# Fitting a minibinder to a helical surface of a rubrerythrin-domain protein

A surface that mixes nonpolar and charged side chains poses a chemical problem: a binder must cover the hydrocarbon while leaving each charge with either water or a partner. The helical site considered here, on a rubrerythrin diiron-binding domain-containing protein, was such a surface. All structures and outcomes below were computed by a model, and none was measured in an experiment.

Target sequence: MGMPFNADEVFEMAEQIERNGGKFYRTAAKKFPAVSKVFLDLAAMEDEHLKTFANMRAELSGTELEEPVFDPNGQAQMYLRVMADGHVFDVKADPVEQLATKNTPEEVLKMAIGVERDSIAFYVGLKEAVSRKAGKDKVEDIIKEEMGHIVSLNQELQDLT

Starting minibinder, 63 residues: SDAKEELRRLADEMAEAIENGDRDRAYRVSVRALFLVTDNLDSGAVSKEEIDRFIELLMEFIS

In the starting model, binder helix 2 laid Y27, V31, L34, F35 and T38 against the target, mainly between target residues I113 and G125. Binder R23, D39 and D42 formed salt bridges with target E128, R117 and K110, respectively, and helix 3 added packing through L58, M59, F61 and I62.

Each mutant was made from, and compared with, the best design so far, called the template. Replacements always refer to the binder.

## 1. F35D/I62A

The F35D/I62A mutant ranked lower than the starting template. Binder F35 had rested against target R117, while I62 had contacted target K127, I143 and K144 and made a backbone hydrogen bond to K127. The mutant could not be placed reliably, so there was no evidence that the aspartate paired with R117. Both replacements removed nonpolar surface, and either could have caused the decline.

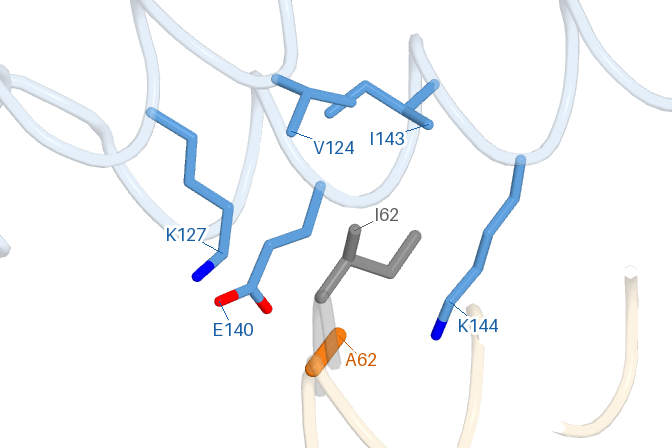
I62A, laid onto the template's pose near target K127, I143 and K144, with the old side chain gray, the new one orange and target residues blue. These views use one predicted model apiece and draw its polar contacts as dashes; the discussion ignores those that don't recur across predictions.

## 2. R28G/I55R

With R28G/I55R, the binder was predicted to bind more weakly. Binder R28 had only grazed target Q75, as I55 had target M147, and the new contacts were uncertain. Glycine tends to loosen a helix, and arginine would bring charge beside a nonpolar methionine, but this pair could not separate those possibilities.

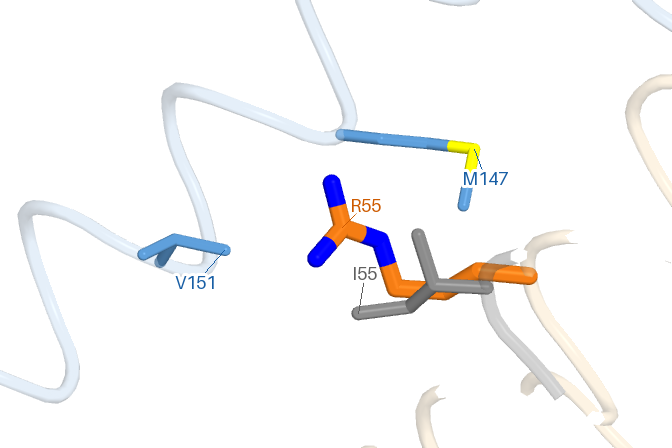
I55R with target M147 and V151.

## 3. I62K

The single replacement I62K weakened the modelled interaction. No dependable geometry emerged, but the original isoleucine had lain against target I143 and two target lysines, K127 and K144. A nonpolar group can use the hydrocarbon stems of lysines as a packing surface, whereas a further lysine probably met repulsion from their charged tips.

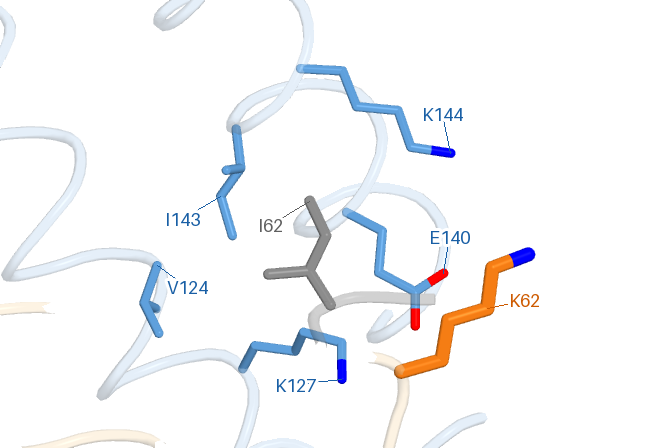
I62K, laid onto the template's pose beside target K127, I143 and K144.

## 4. F35W

By the model, F35W was less likely to bind. The binder's phenyl ring had lain along target R117, and where the tryptophan would settle remained unclear. Tryptophan often pairs well with arginine, so the difficulty may have been the size or shape of its larger ring system.

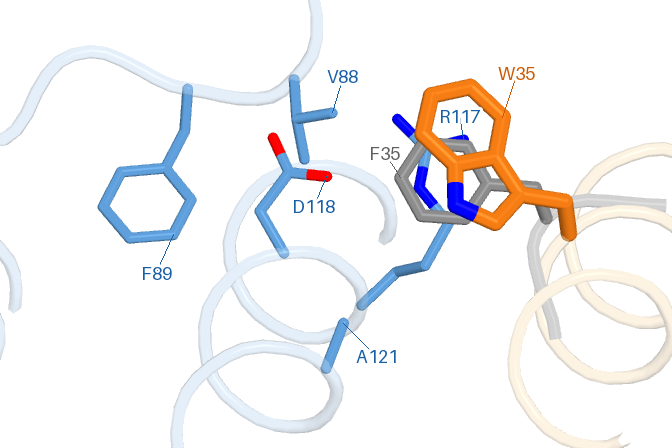
F35W among target V88, F89, R117 and D118.

## 5. I55R

On its own, I55R was predicted to destabilize the complex. The glycine of mutant 2 was therefore not needed for a decline. Although the model gave no trustworthy placement, the light contact between binder I55 and target M147 suggested a nonpolar setting in which arginine would lose water without gaining a partner.

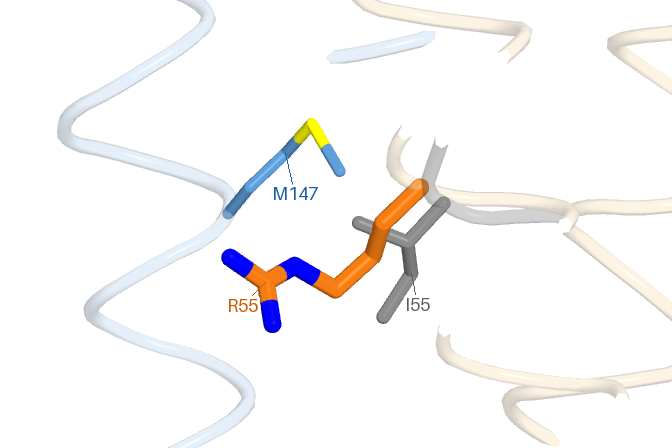
I55R beside target M147.

## 6. L34D

L34D ranked far lower than the template. Binder L34 had nestled against target R117, I120 and A121, in the middle of the contact face of helix 2. The mutant had no reliable bound arrangement. Aspartate probably gave up the leucine's packing and put a charge where burial was costly, a penalty that the nearby arginine apparently could not repay.

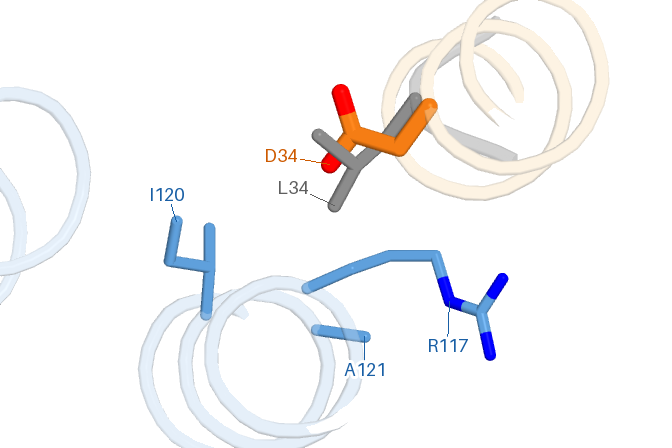
L34D, laid onto the template's pose with target R117, I120 and A121.

## 7. Y27K

Weaker binding was predicted for Y27K. Binder Y27 had done two jobs, covering target Y79, V124 and G125 and hydrogen bonding to the backbone of target A121. The lysine's contacts could not be established, but a flexible, charged chain was presumably a poor substitute for a flat ring lying over the space left by a glycine.

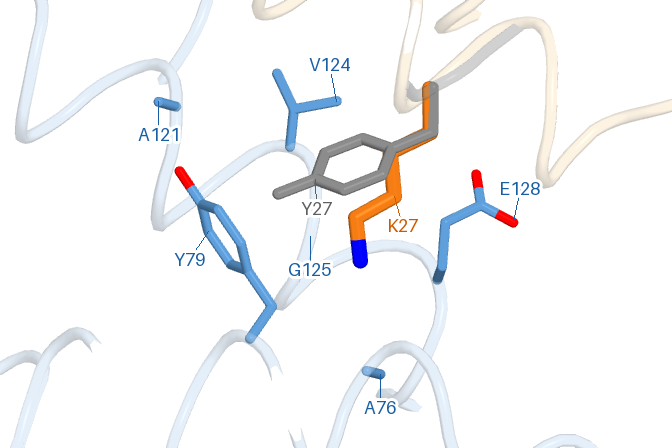
Y27K, laid onto the template's pose near target Y79, A121, V124 and G125.

## 8. V31K

The modelled interaction also grew weaker with V31K. Binder V31 had met target A121, a contact between small nonpolar side chains. With no firm structure for the mutant, the likely explanation was that lysine brought too much length and an unwelcome charge, since an alanine methyl group cannot solvate an ammonium ion.

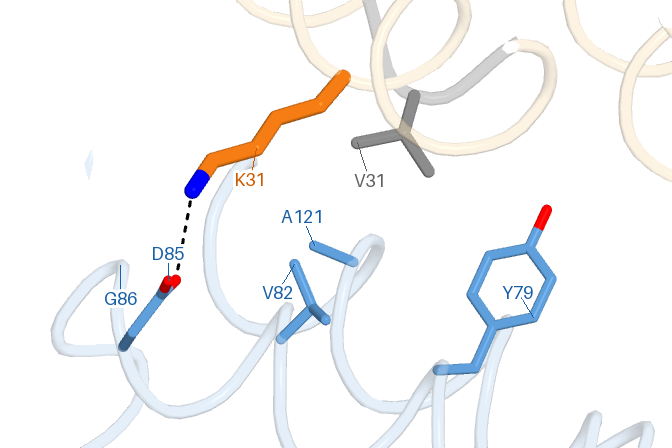
V31K with target Y79, V82, D85 and A121.

## 9. Y27R/T38V

Together, Y27R/T38V made binding less likely in the model, and the binder's position became uncertain. Arginine removed the ring and hydroxyl of binder Y27, echoing mutant 7. Binder T38 had touched target I113 and R117, and valine kept its branched shape while exchanging a hydroxyl for a methyl. The effect of that milder replacement could not be read from the pair.

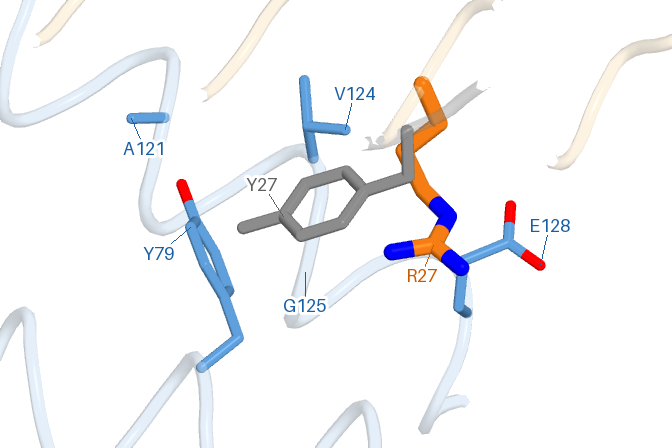
Y27R near target Y79, V124, G125 and E128.

## 10. F35L

F35L was predicted to bind more weakly than the template. Leucine preserved nonpolar character but lacked the flat face that binder F35 had offered to target R117. Its own contacts were unresolved. Taken with F35W, the result suggested that this position depended on shape, with neither hydrophobicity nor aromaticity sufficient alone.

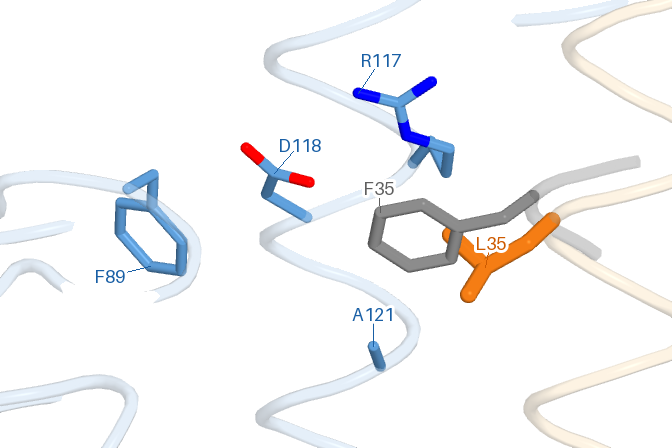
F35L with target F89, R117, D118 and A121.

## 11. L34Y

The model ranked L34Y lower, and found no convincing way to seat the mutant. Tyrosine is longer and more rigid than leucine and ends in a polar group, so it may have fitted poorly against target R117, I120 and A121. The decline was smaller than with aspartate, consistent with charge being harder to accommodate here than bulk.

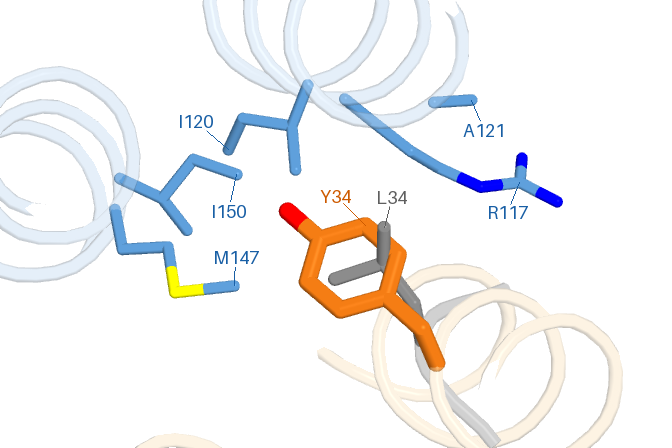
L34Y among target R117, I120, A121 and I150.

## 12. D24P/L34Q

The pair D24P/L34Q was predicted to destabilize the complex. Binder D24 had contacted target Q75, and proline could have disturbed that contact or the local backbone. Glutamine put a polar amide where binder L34 had met target I120 and A121. That explanation agreed with the other results at position 34, but neither replacement was isolated and the new contacts were unknown.

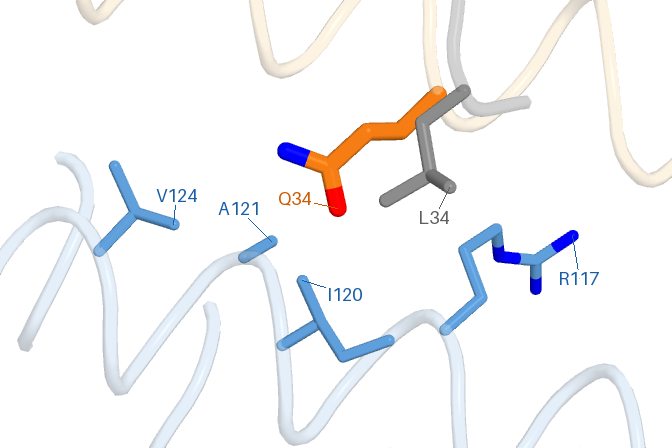
L34Q with target R117, I120, A121 and V124.

## 13. V31Y

V31Y left the binder less likely to bind, by the model. No secure placement was available to compare with the valine's contact on target A121. Tyrosine, like lysine before it, reaches much farther than valine and has a polar end, so crowding or buried polarity was a reasonable inference.

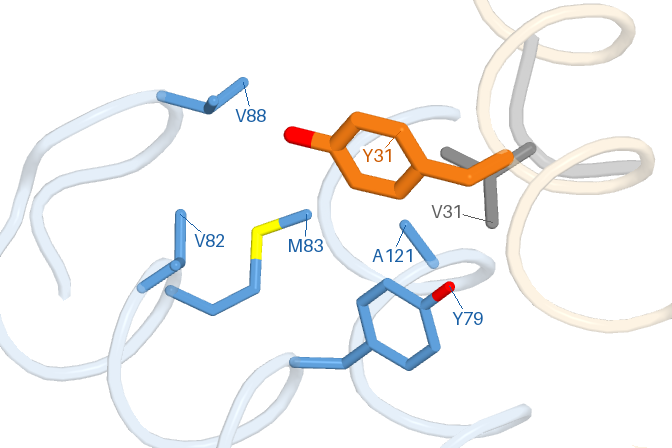
V31Y near target Y79, V82, M83 and A121.

## 14. Y27N/V31A

Y27N/V31A gave a weaker modelled interaction, so the starting design remained the template. Both replacements shortened binder side chains that had converged on target A121 from neighbouring helical turns. The mutant's geometry was uncertain, but asparagine probably could not reach as the tyrosine had, and alanine offered less packing surface than valine. Their separate costs were unknown.

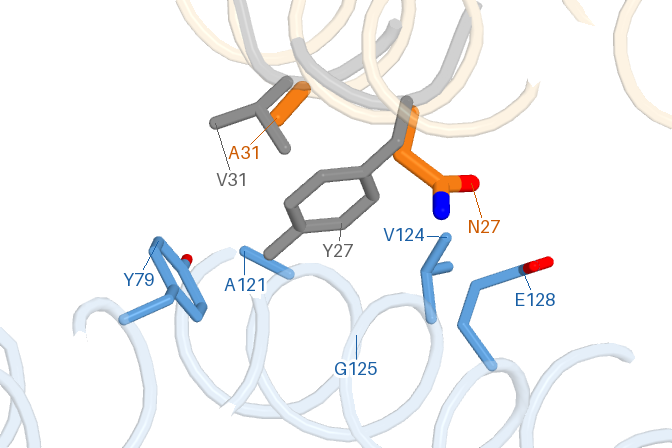
Y27N and V31A, laid onto the template's pose with target Y79, A121, V124 and G125.

## 15. V31I/I55F

V31I/I55F was predicted to bind far more tightly and became the new template. Binder I31 kept the contact with target A121, adding one carbon while remaining branched and nonpolar. Binder F55 packed against target M147, which the isoleucine had only brushed.

Aromatic rings associate favorably with the polarizable sulfur and methyl group of methionine, making this fuller contact a plausible source of the gain. A snugger fit at position 31 could also have contributed. Because neither replacement was tried alone, the credit belonged to the pair.

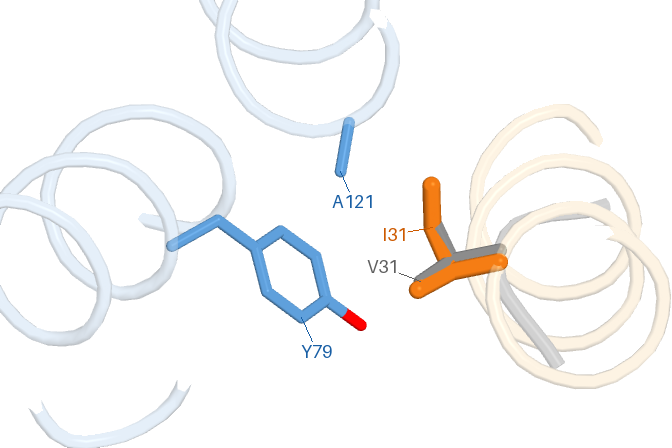
V31I beside target Y79 and A121.

## 16. K4E

Adding K4E strengthened the modelled interaction, and it was carried forward with V31I/I55F. Position 4 lay in binder helix 1, where neither lysine nor glutamate made a lasting contact with the target. Elsewhere, binder T38 gained packing with target I150, F61 with target E128, and I62 with target E140, while binder L41 lost its contact with target I113.

No direct contact explained the result. Reversing the charge may have altered the binder's overall electrostatics or slightly shifted its helices.

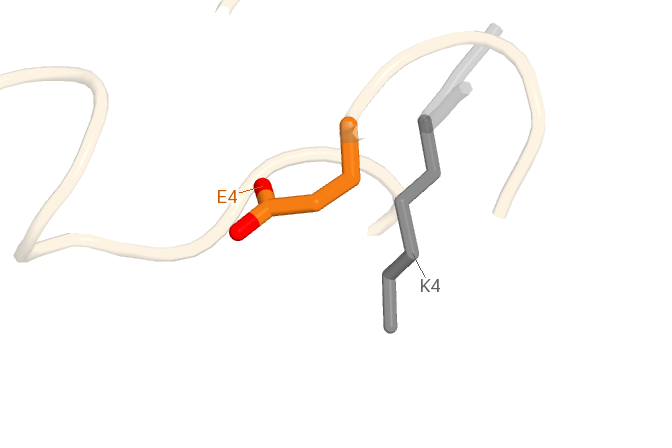
K4E, with no target residue close enough to be drawn.

## 17. Y27R/F35M

Y27R/F35M ranked far below the updated template and was not kept. Binder R27 still touched target Y79 and V124, but lost the contact with G125 and the hydrogen bond to the A121 backbone. Binder M35 stayed against target R117, though without an aromatic face.

The changes spread: binder L34, T38 and F61 lost contacts with target A121, I150 and E128, respectively, and binder R23 came near the like charge of target K127. New packing of binder I31 on target V124 and binder L41 on target I113 evidently did not compensate. Earlier results at both positions suggested that either replacement could have contributed.

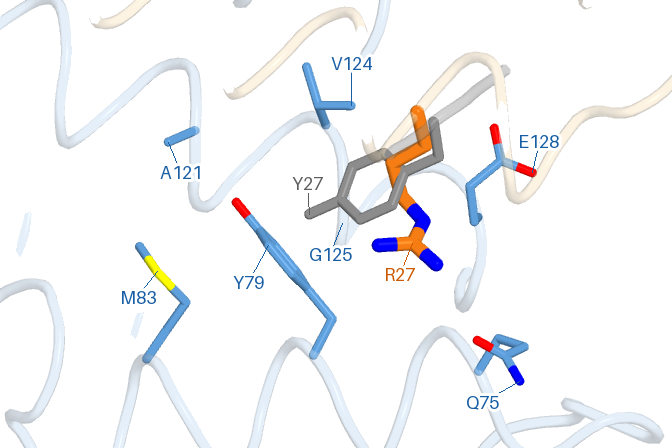
Y27R among target Y79, A121, V124 and G125.

## 18. Y27E/L34A

Y27E/L34A was predicted to destabilize the complex greatly, leaving the template unchanged. The binder adopted a different pose, in which E27 formed a salt bridge with target K127 in place of the tyrosine's packing and hydrogen bond. Binder A34 merely skimmed target R117, without the leucine's contacts to I120 and A121. A new ion pair apparently could not make up for so much lost nonpolar contact, although the two replacements were not separated.

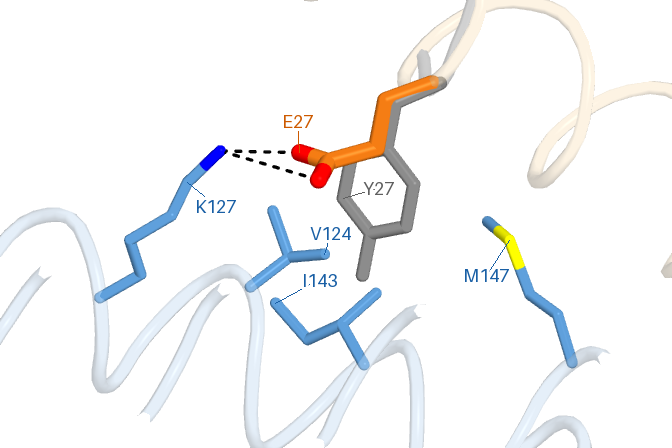
Y27E, with the old binder laid onto the new pose near target V124, K127, I143 and M147.

## The best design and what the predictions favored

The best design was mutant 16, carrying K4E/V31I/I55F. It ranked far higher than the start, and its interface was predicted with confidence.

Final sequence: SDAEEELRRLADEMAEAIENGDRDRAYRVSIRALFLVTDNLDSGAVSKEEIDRFFELLMEFIS

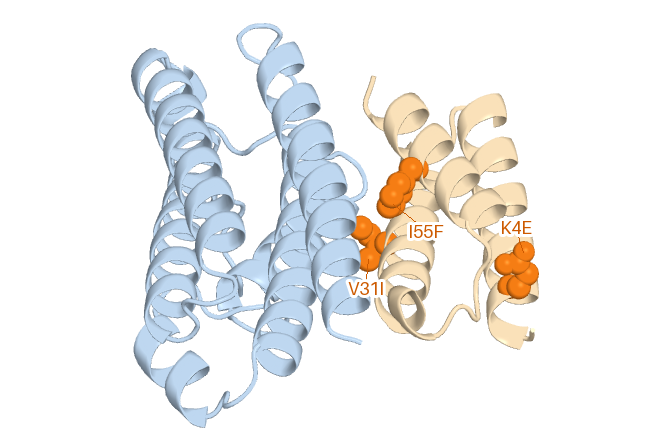
The whole final complex, with the target pale blue, the binder pale orange and the side chains that differ from the start as orange spheres.

On binder helix 2, the predictions favored closely fitted, largely nonpolar side chains: tyrosine at 27 for ring packing and a hydrogen bond to the target backbone, a compact branched residue at 31 against target A121, leucine at 34 against target I120 and its neighbours, and phenylalanine at 35 along target R117. On helix 3, they favored isoleucine at 62 near target I143, and phenylalanine at 55 against target M147, the latter tested only together with isoleucine at 31.

Charge was accommodated around this core, where binder R23, D39 and D42 kept their salt bridges, though these were never varied. Glutamate was also favored at position 4, away from the interface. Within the core, the predictions argued against introducing charges, trimming side chains, or placing larger rings at 31, 34 and 35. The preferred binder covered the target's hydrocarbon with matching shapes and left its charges at the edges.